# Shaping a minibinder for a RelE/StbE toxin

The target is a bacterial mRNA interferase of the RelE/StbE family, the toxin of a type II toxin-antitoxin system. Its binding site spans helices and neighboring loops, where hydrophobic side chains lie among charged ones.

Target sequence: MGYTEYGIVGPVMWEIYEHRRASKSLDRLPLELLKRYEKWKDIVRISGPAGLRLIKGFHDERLQGESDGHRSSRLNAQYRVIYKVQEQRVLVVIMDVTAHDYRRQ

The starting minibinder, 90 residues long: MDKKEFKKIIKKMKKEVIDGGEFVEELAKELLKKMEGNIDKKEKKNVEIALRILLFLADPGESKDADKEKVFEKVEKALSKIFEKMIKNQ

All structures and outcomes here are predictions from a structural model, plausible but not verified by experiment. Each design mutates the template, meaning the best binder so far. Mutations and numbered helices always belong to the binder.

## Helix 3 and the surrounding helices

The first design changes phenylalanine 56 to arginine in helix 3, where the ring rests against target Lys39 and Ile55. Predicted affinity decreases sharply, and the binder cannot be placed reliably. Arginine probably sacrifices nonpolar packing while bringing a positive charge toward the target lysine.

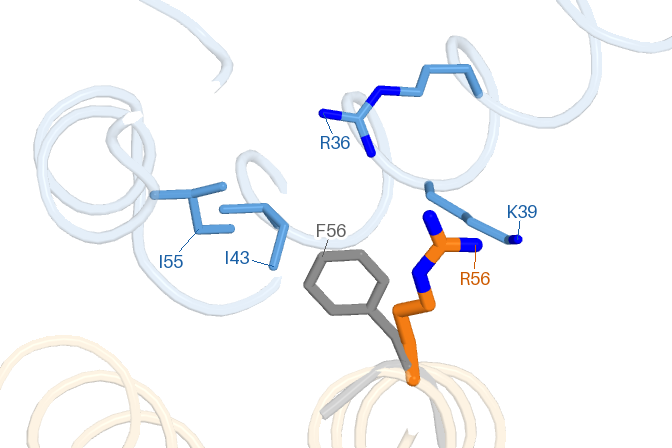
Phenylalanine 56 (old side chain, gray) to arginine (new, orange), overlaid on the template's pose, with target Arg36, Lys39, Ile43 and Ile55 in blue. The close-ups each come from a single predicted structure, whose polar contacts are dashed; the text counts only contacts that most of the models share.

In helix 1, isoleucine 18 to lysine alters a residue with no lasting target contact. This design ranks higher and becomes the template. Lys18 also stays off the target, although binder Asp65 gains contact with target Gly57. The contacts offer no clear explanation for the gain.

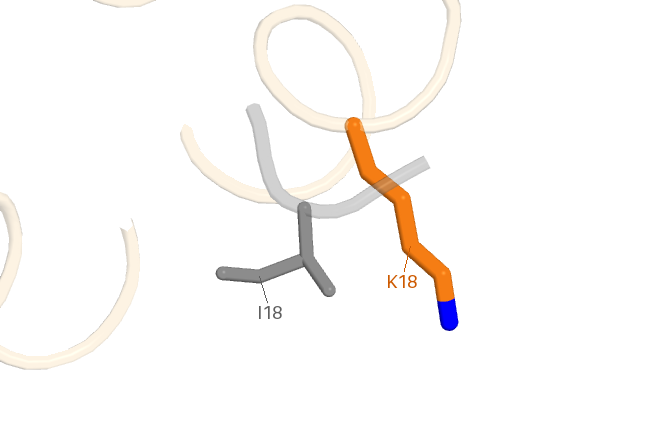
Isoleucine 18 to lysine, with no target residue near enough to draw.

Back in helix 3, isoleucine 49 to glutamine replaces a side chain lying against target Asp42 and Arg45. The calculation strongly disfavors it and yields no dependable pose. Even charged residues offer carbon atoms for packing, and a branched hydrocarbon may cover these better than a flexible amide.

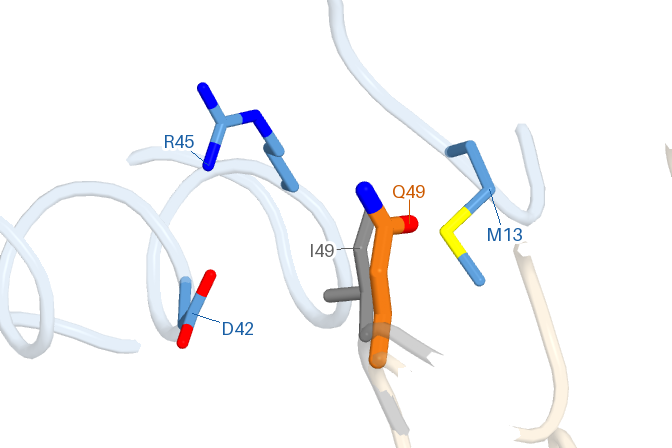
Isoleucine 49 to glutamine, beside target Met13, Asp42 and Arg45.

## Helix 4

Alanine 78 to threonine enlarges a small residue that touches target Ile46. The ranking is about the same, so the template keeps alanine. Threonine preserves that contact while others come and go elsewhere, which suggests room for a little extra volume.

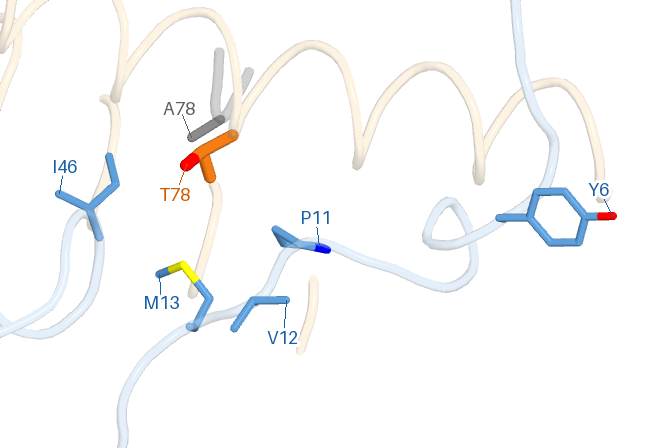
Alanine 78 to threonine, near target Val12, Met13 and Ile46.

Lysine 74 to alanine shortens a side chain that lies along target Ser47 and Leu54. Predicted affinity is essentially unchanged, and lysine stays. Alanine only grazes target Ile46 and Ser47, so the long side chain appears to give little net benefit. A visible contact is not necessarily an important one.

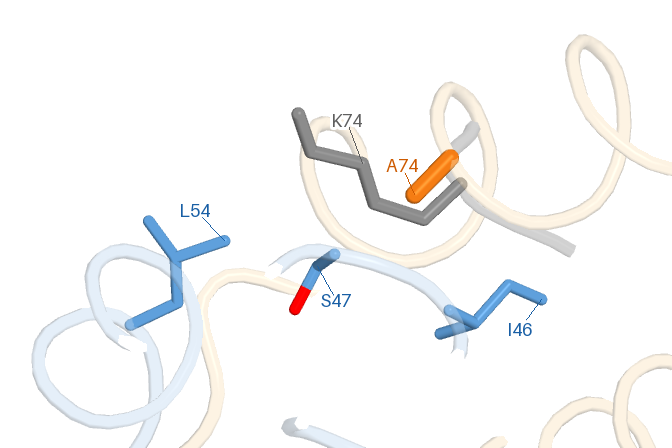
Lysine 74 to alanine, with target Ile46, Ser47 and Leu54.

## The connecting loop and helix 3

Alanine 66 to tryptophan falls in the loop between helices 3 and 4, where alanine lightly brushes target Leu54 and Ile55. The design ranks far lower, with no reliable placement on the target. The indole may crowd a loop whose flanking residues, Asp65 and Asp67, form backbone hydrogen bonds with target Lys56 and Leu54.

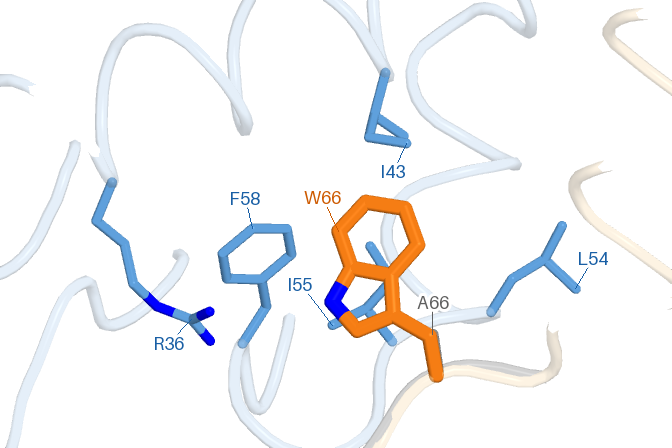
Alanine 66 to tryptophan, overlaid on the template's pose near target Leu54, Ile55 and Phe58.

Isoleucine 49 to asparagine revisits the helix 3 contact with target Asp42 and Arg45. The modelled interaction gets weaker. Asparagine still touches both residues and adds a hydrogen bond to the backbone of Asp42. Since both amides rank below isoleucine, the cost of removing water from a polar group probably outweighs the new bond.

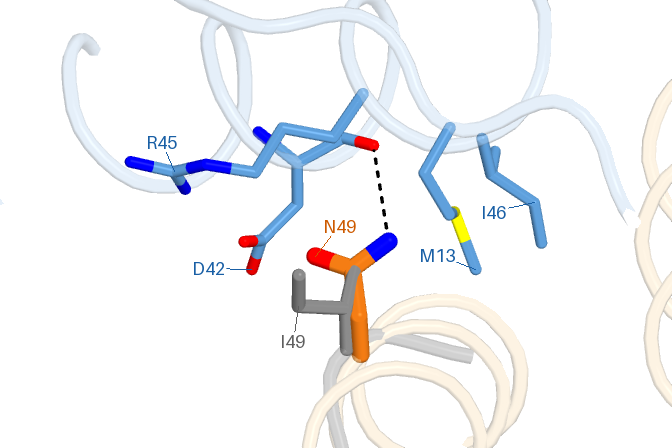
Isoleucine 49 to asparagine, among target Met13, Asp42, Arg45 and Ile46.

Glutamate 62 to lysine reverses the charge of a loop residue that forms a salt bridge with target Lys39 and also lies near target Glu32. Predicted affinity decreases greatly, and the pose becomes uncertain. Replacing attraction to Lys39 with repulsion likely costs more than any benefit near Glu32.

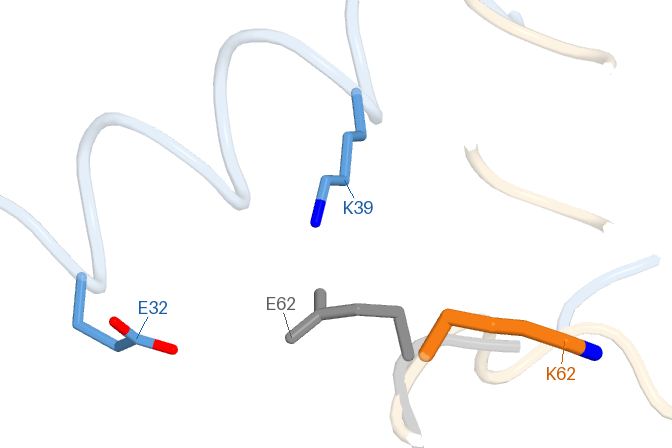
Glutamate 62 to lysine, overlaid on the template's pose with target Glu32 and Lys39.

Phenylalanine 56 to valine puts a smaller hydrophobic residue where helix 3 meets target Lys39 and Ile55. The design falls far below the template and has no trustworthy pose. Taken with the arginine result, this suggests that the position needs both nonpolar character and the reach of a large side chain.

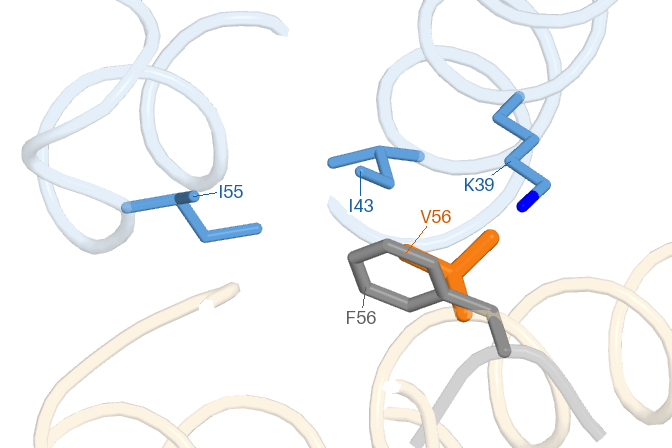
Phenylalanine 56 to valine, facing target Lys39, Ile43 and Ile55.

Proline 60 to alanine changes a loop residue that makes no consistent contact with the target. It is heavily disfavored by the calculation. Alanine makes none either, yet the binder shifts position. Proline restricts backbone rotation, so it may hold the loop in a shape that presents its neighbors to the target.

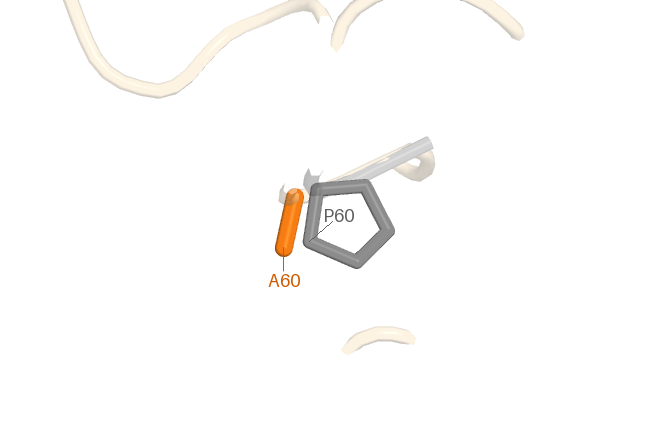
Proline 60 to alanine, with no target residue within drawing distance.

Glutamate 62 to proline removes the charge that pairs with target Lys39 and sits close to target Glu32. This design ranks lower. Proline scarcely reaches Lys39, and loss of the salt bridge is the likely cost, even without an opposing charge in its place.

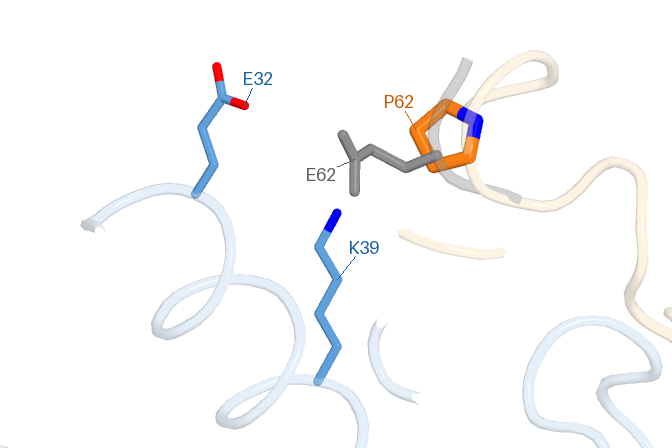
Glutamate 62 to proline, near target Glu32 and Lys39.

In helix 3, arginine 52 to histidine replaces the salt-bridge partner of target Asp42, which is also a neighbor of target Arg45. The modelled interaction gets much weaker. Histidine makes only marginal contact with Asp42, and although binder Ile49 gains target Met13, packing against target Lys39, Leu54 and Gly57 is reduced. Shorter and mostly neutral, histidine probably cannot reproduce the ion pair.

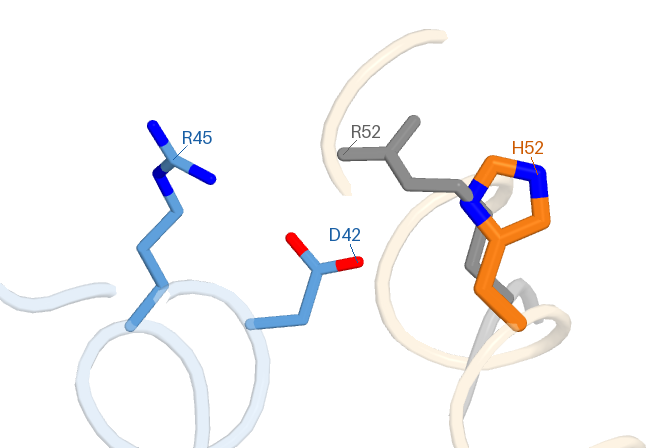
Arginine 52 to histidine, with target Asp42 and Arg45.

## The edge beside target Met13

Asparagine 46 to isoleucine makes a helix 3 residue that touches target Met13 hydrophobic. The ranking hardly moves, and the template is retained. Isoleucine reaches target Pro11 as well as Met13, while target Ile46 gains contact with binder Ile49 and loses binder Val75. Extra nonpolar contact here seems to bring no net advantage.

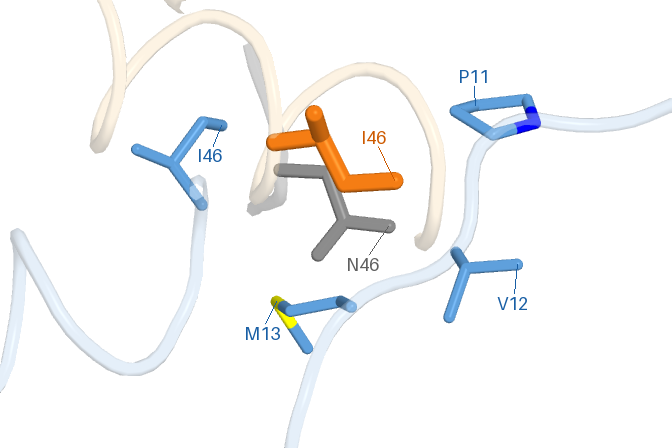
Asparagine 46 to isoleucine, beside target Pro11, Val12 and Met13.

Alanine 78 to tryptophan places a large ring where helix 4 meets target Ile46. Predicted affinity decreases steeply. Tryptophan keeps that contact and adds target Pro11, Val12 and Met13, but the binder is displaced. A space that accepts threonine apparently cannot take an indole without disturbing the wider interface.

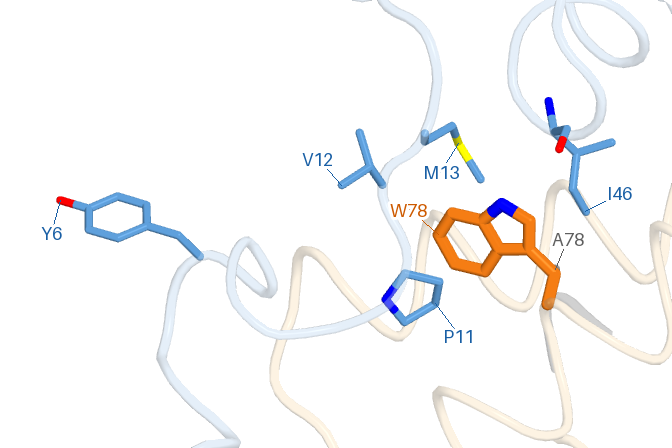
Alanine 78 to tryptophan, among target Pro11, Val12, Met13 and Ile46.

The next design combines asparagine 46 to glutamate with alanine 78 to threonine; the old residues touch target Met13 and Ile46, respectively. The calculation favors the pair, and both enter the template. Glu46 lies against target Val12 and Met13, and Thr78 remains on target Ile46. Binder Ile49 picks up Met13 too, while binder Lys74 loses target Leu54. Threonine alone made little difference, so the gain may come from glutamate's longer reach or from the two mutations together.

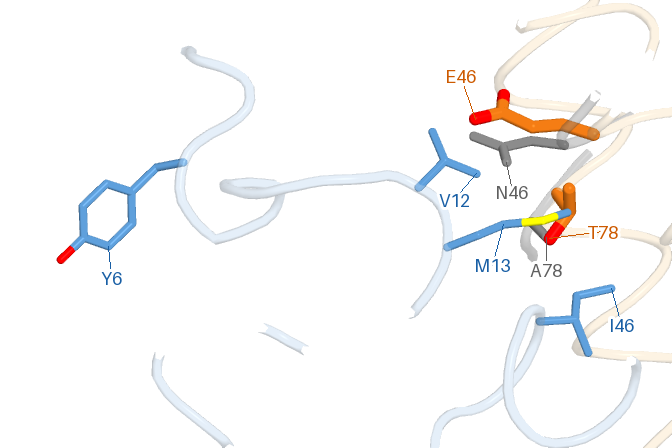
Asparagine 46 to glutamate and alanine 78 to threonine, with target Tyr6, Val12, Met13 and Ile46.

## Across the loop and both contact helices

Aspartate 67 to leucine, in the loop, comes together with valine 75 to leucine, in helix 4. Asp67 shares a backbone hydrogen bond with target Leu54, and Val75 rests on target Ile46. The design ranks much lower and finds no convincing pose. An altered loop shape or crowding at the helix could be responsible, but the two mutations cannot be separated.

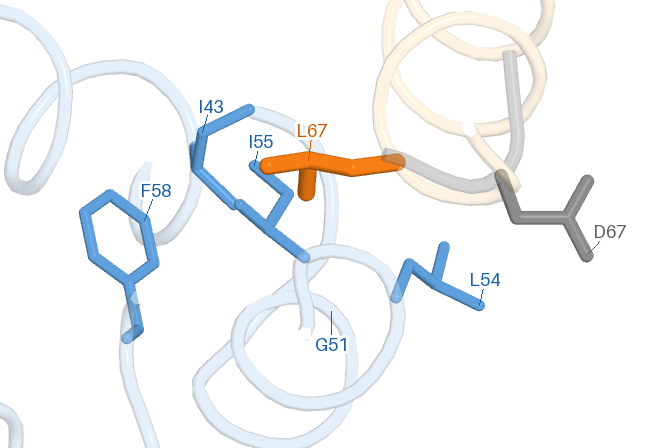
Aspartate 67 to leucine, overlaid on the template's pose near target Gly51, Leu54 and Ile55.

Glutamate 46 to phenylalanine brings an aromatic ring to the contact with target Val12 and Met13. A large decrease in predicted affinity follows. The ring keeps both contacts and, along with binder Ile82, reaches target Pro11, but the binder moves and its Val75 leaves target Ile46. Isoleucine was tolerated here, so bulk is a likelier cause than hydrophobicity.

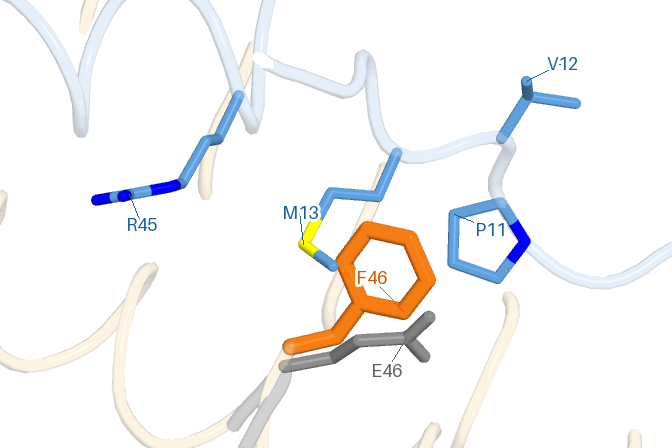
Glutamate 46 to phenylalanine, near target Pro11, Val12, Met13 and Arg45.

Glutamate 62 to asparagine substitutes a short, neutral amide at the salt bridge to target Lys39. The modelled interaction becomes far weaker. Asparagine only skims the lysine, while binder Lys81 gains target Pro11. All three replacements of Glu62 give up its negative charge and rank lower, which points to the ion pair as the important feature.

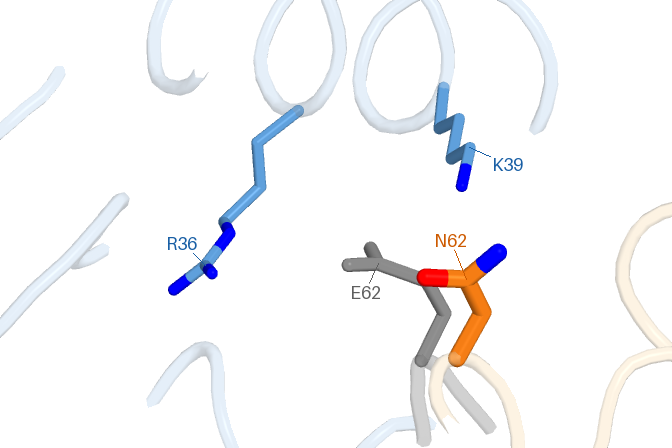
Glutamate 62 to asparagine, with target Arg36 and Lys39.

Isoleucine 53 to valine trims one carbon from a helix 3 residue seated against target Asp42, Ile43 and Ile46. Predicted affinity increases, and valine is kept. It holds the same partners, while binder Phe56 gains packing against target Ile43 and binder Glu62 against target Lys39. Binder Val75 and Thr78 lose contact with target Ile46. The smaller side chain may let helix 3 settle more snugly.

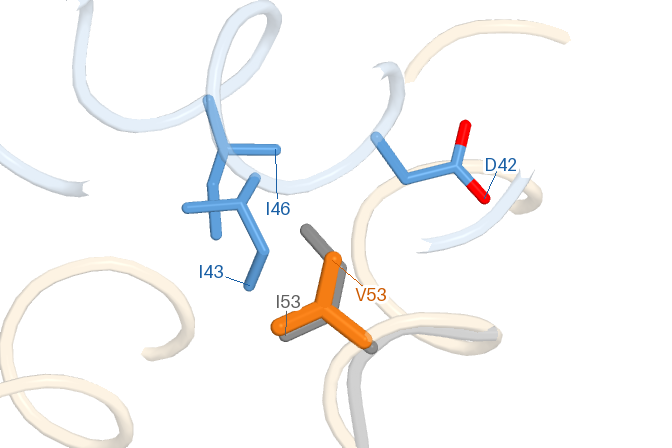
Isoleucine 53 to valine, against target Asp42, Ile43 and Ile46.

## The whole interface

The best design carries isoleucine 18 to lysine, asparagine 46 to glutamate, isoleucine 53 to valine and alanine 78 to threonine. It ranks far higher than the start, and its interface is predicted with confidence.

Final sequence: MDKKEFKKIIKKMKKEVKDGGEFVEELAKELLKKMEGNIDKKEKKEVEIALRVLLFLADPGESKDADKEKVFEKVEKTLSKIFEKMIKNQ

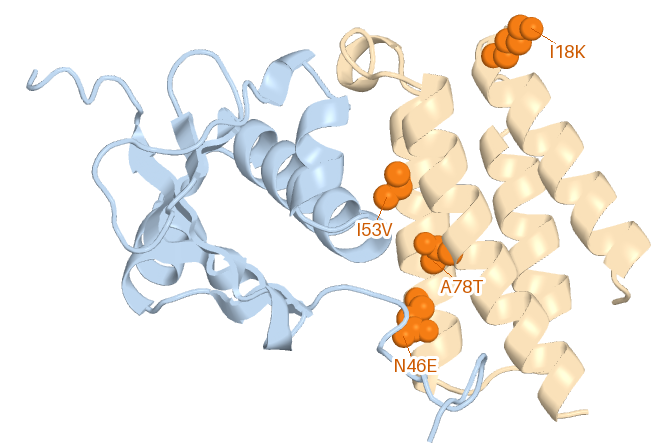
The final complex, with the target pale blue, the binder pale orange and side chains that differ from the start as orange spheres.

The predictions favor a hydrophobic face on binder helix 3: isoleucine at 49, a compact valine at 53 and a phenylalanine at 56 that spans target Lys39, Ile43 and Ile55. They also favor complementary charges beside it, with binder Arg52 paired to target Asp42 and binder Glu62 to target Lys39 and, in the final model, Arg36. The loop does best with Pro60 and a small Ala66, alongside its backbone hydrogen bonds to target Leu54 and Lys56. At the edge, binder Glu46 and Thr78 are favored together, while the long side chain at 74 appears dispensable.

The calculation disfavors amides at binder position 49, a small or positive residue at 56, loss of either salt-bridging residue, and bulky rings at 46, 66 or 78, even where they add contacts.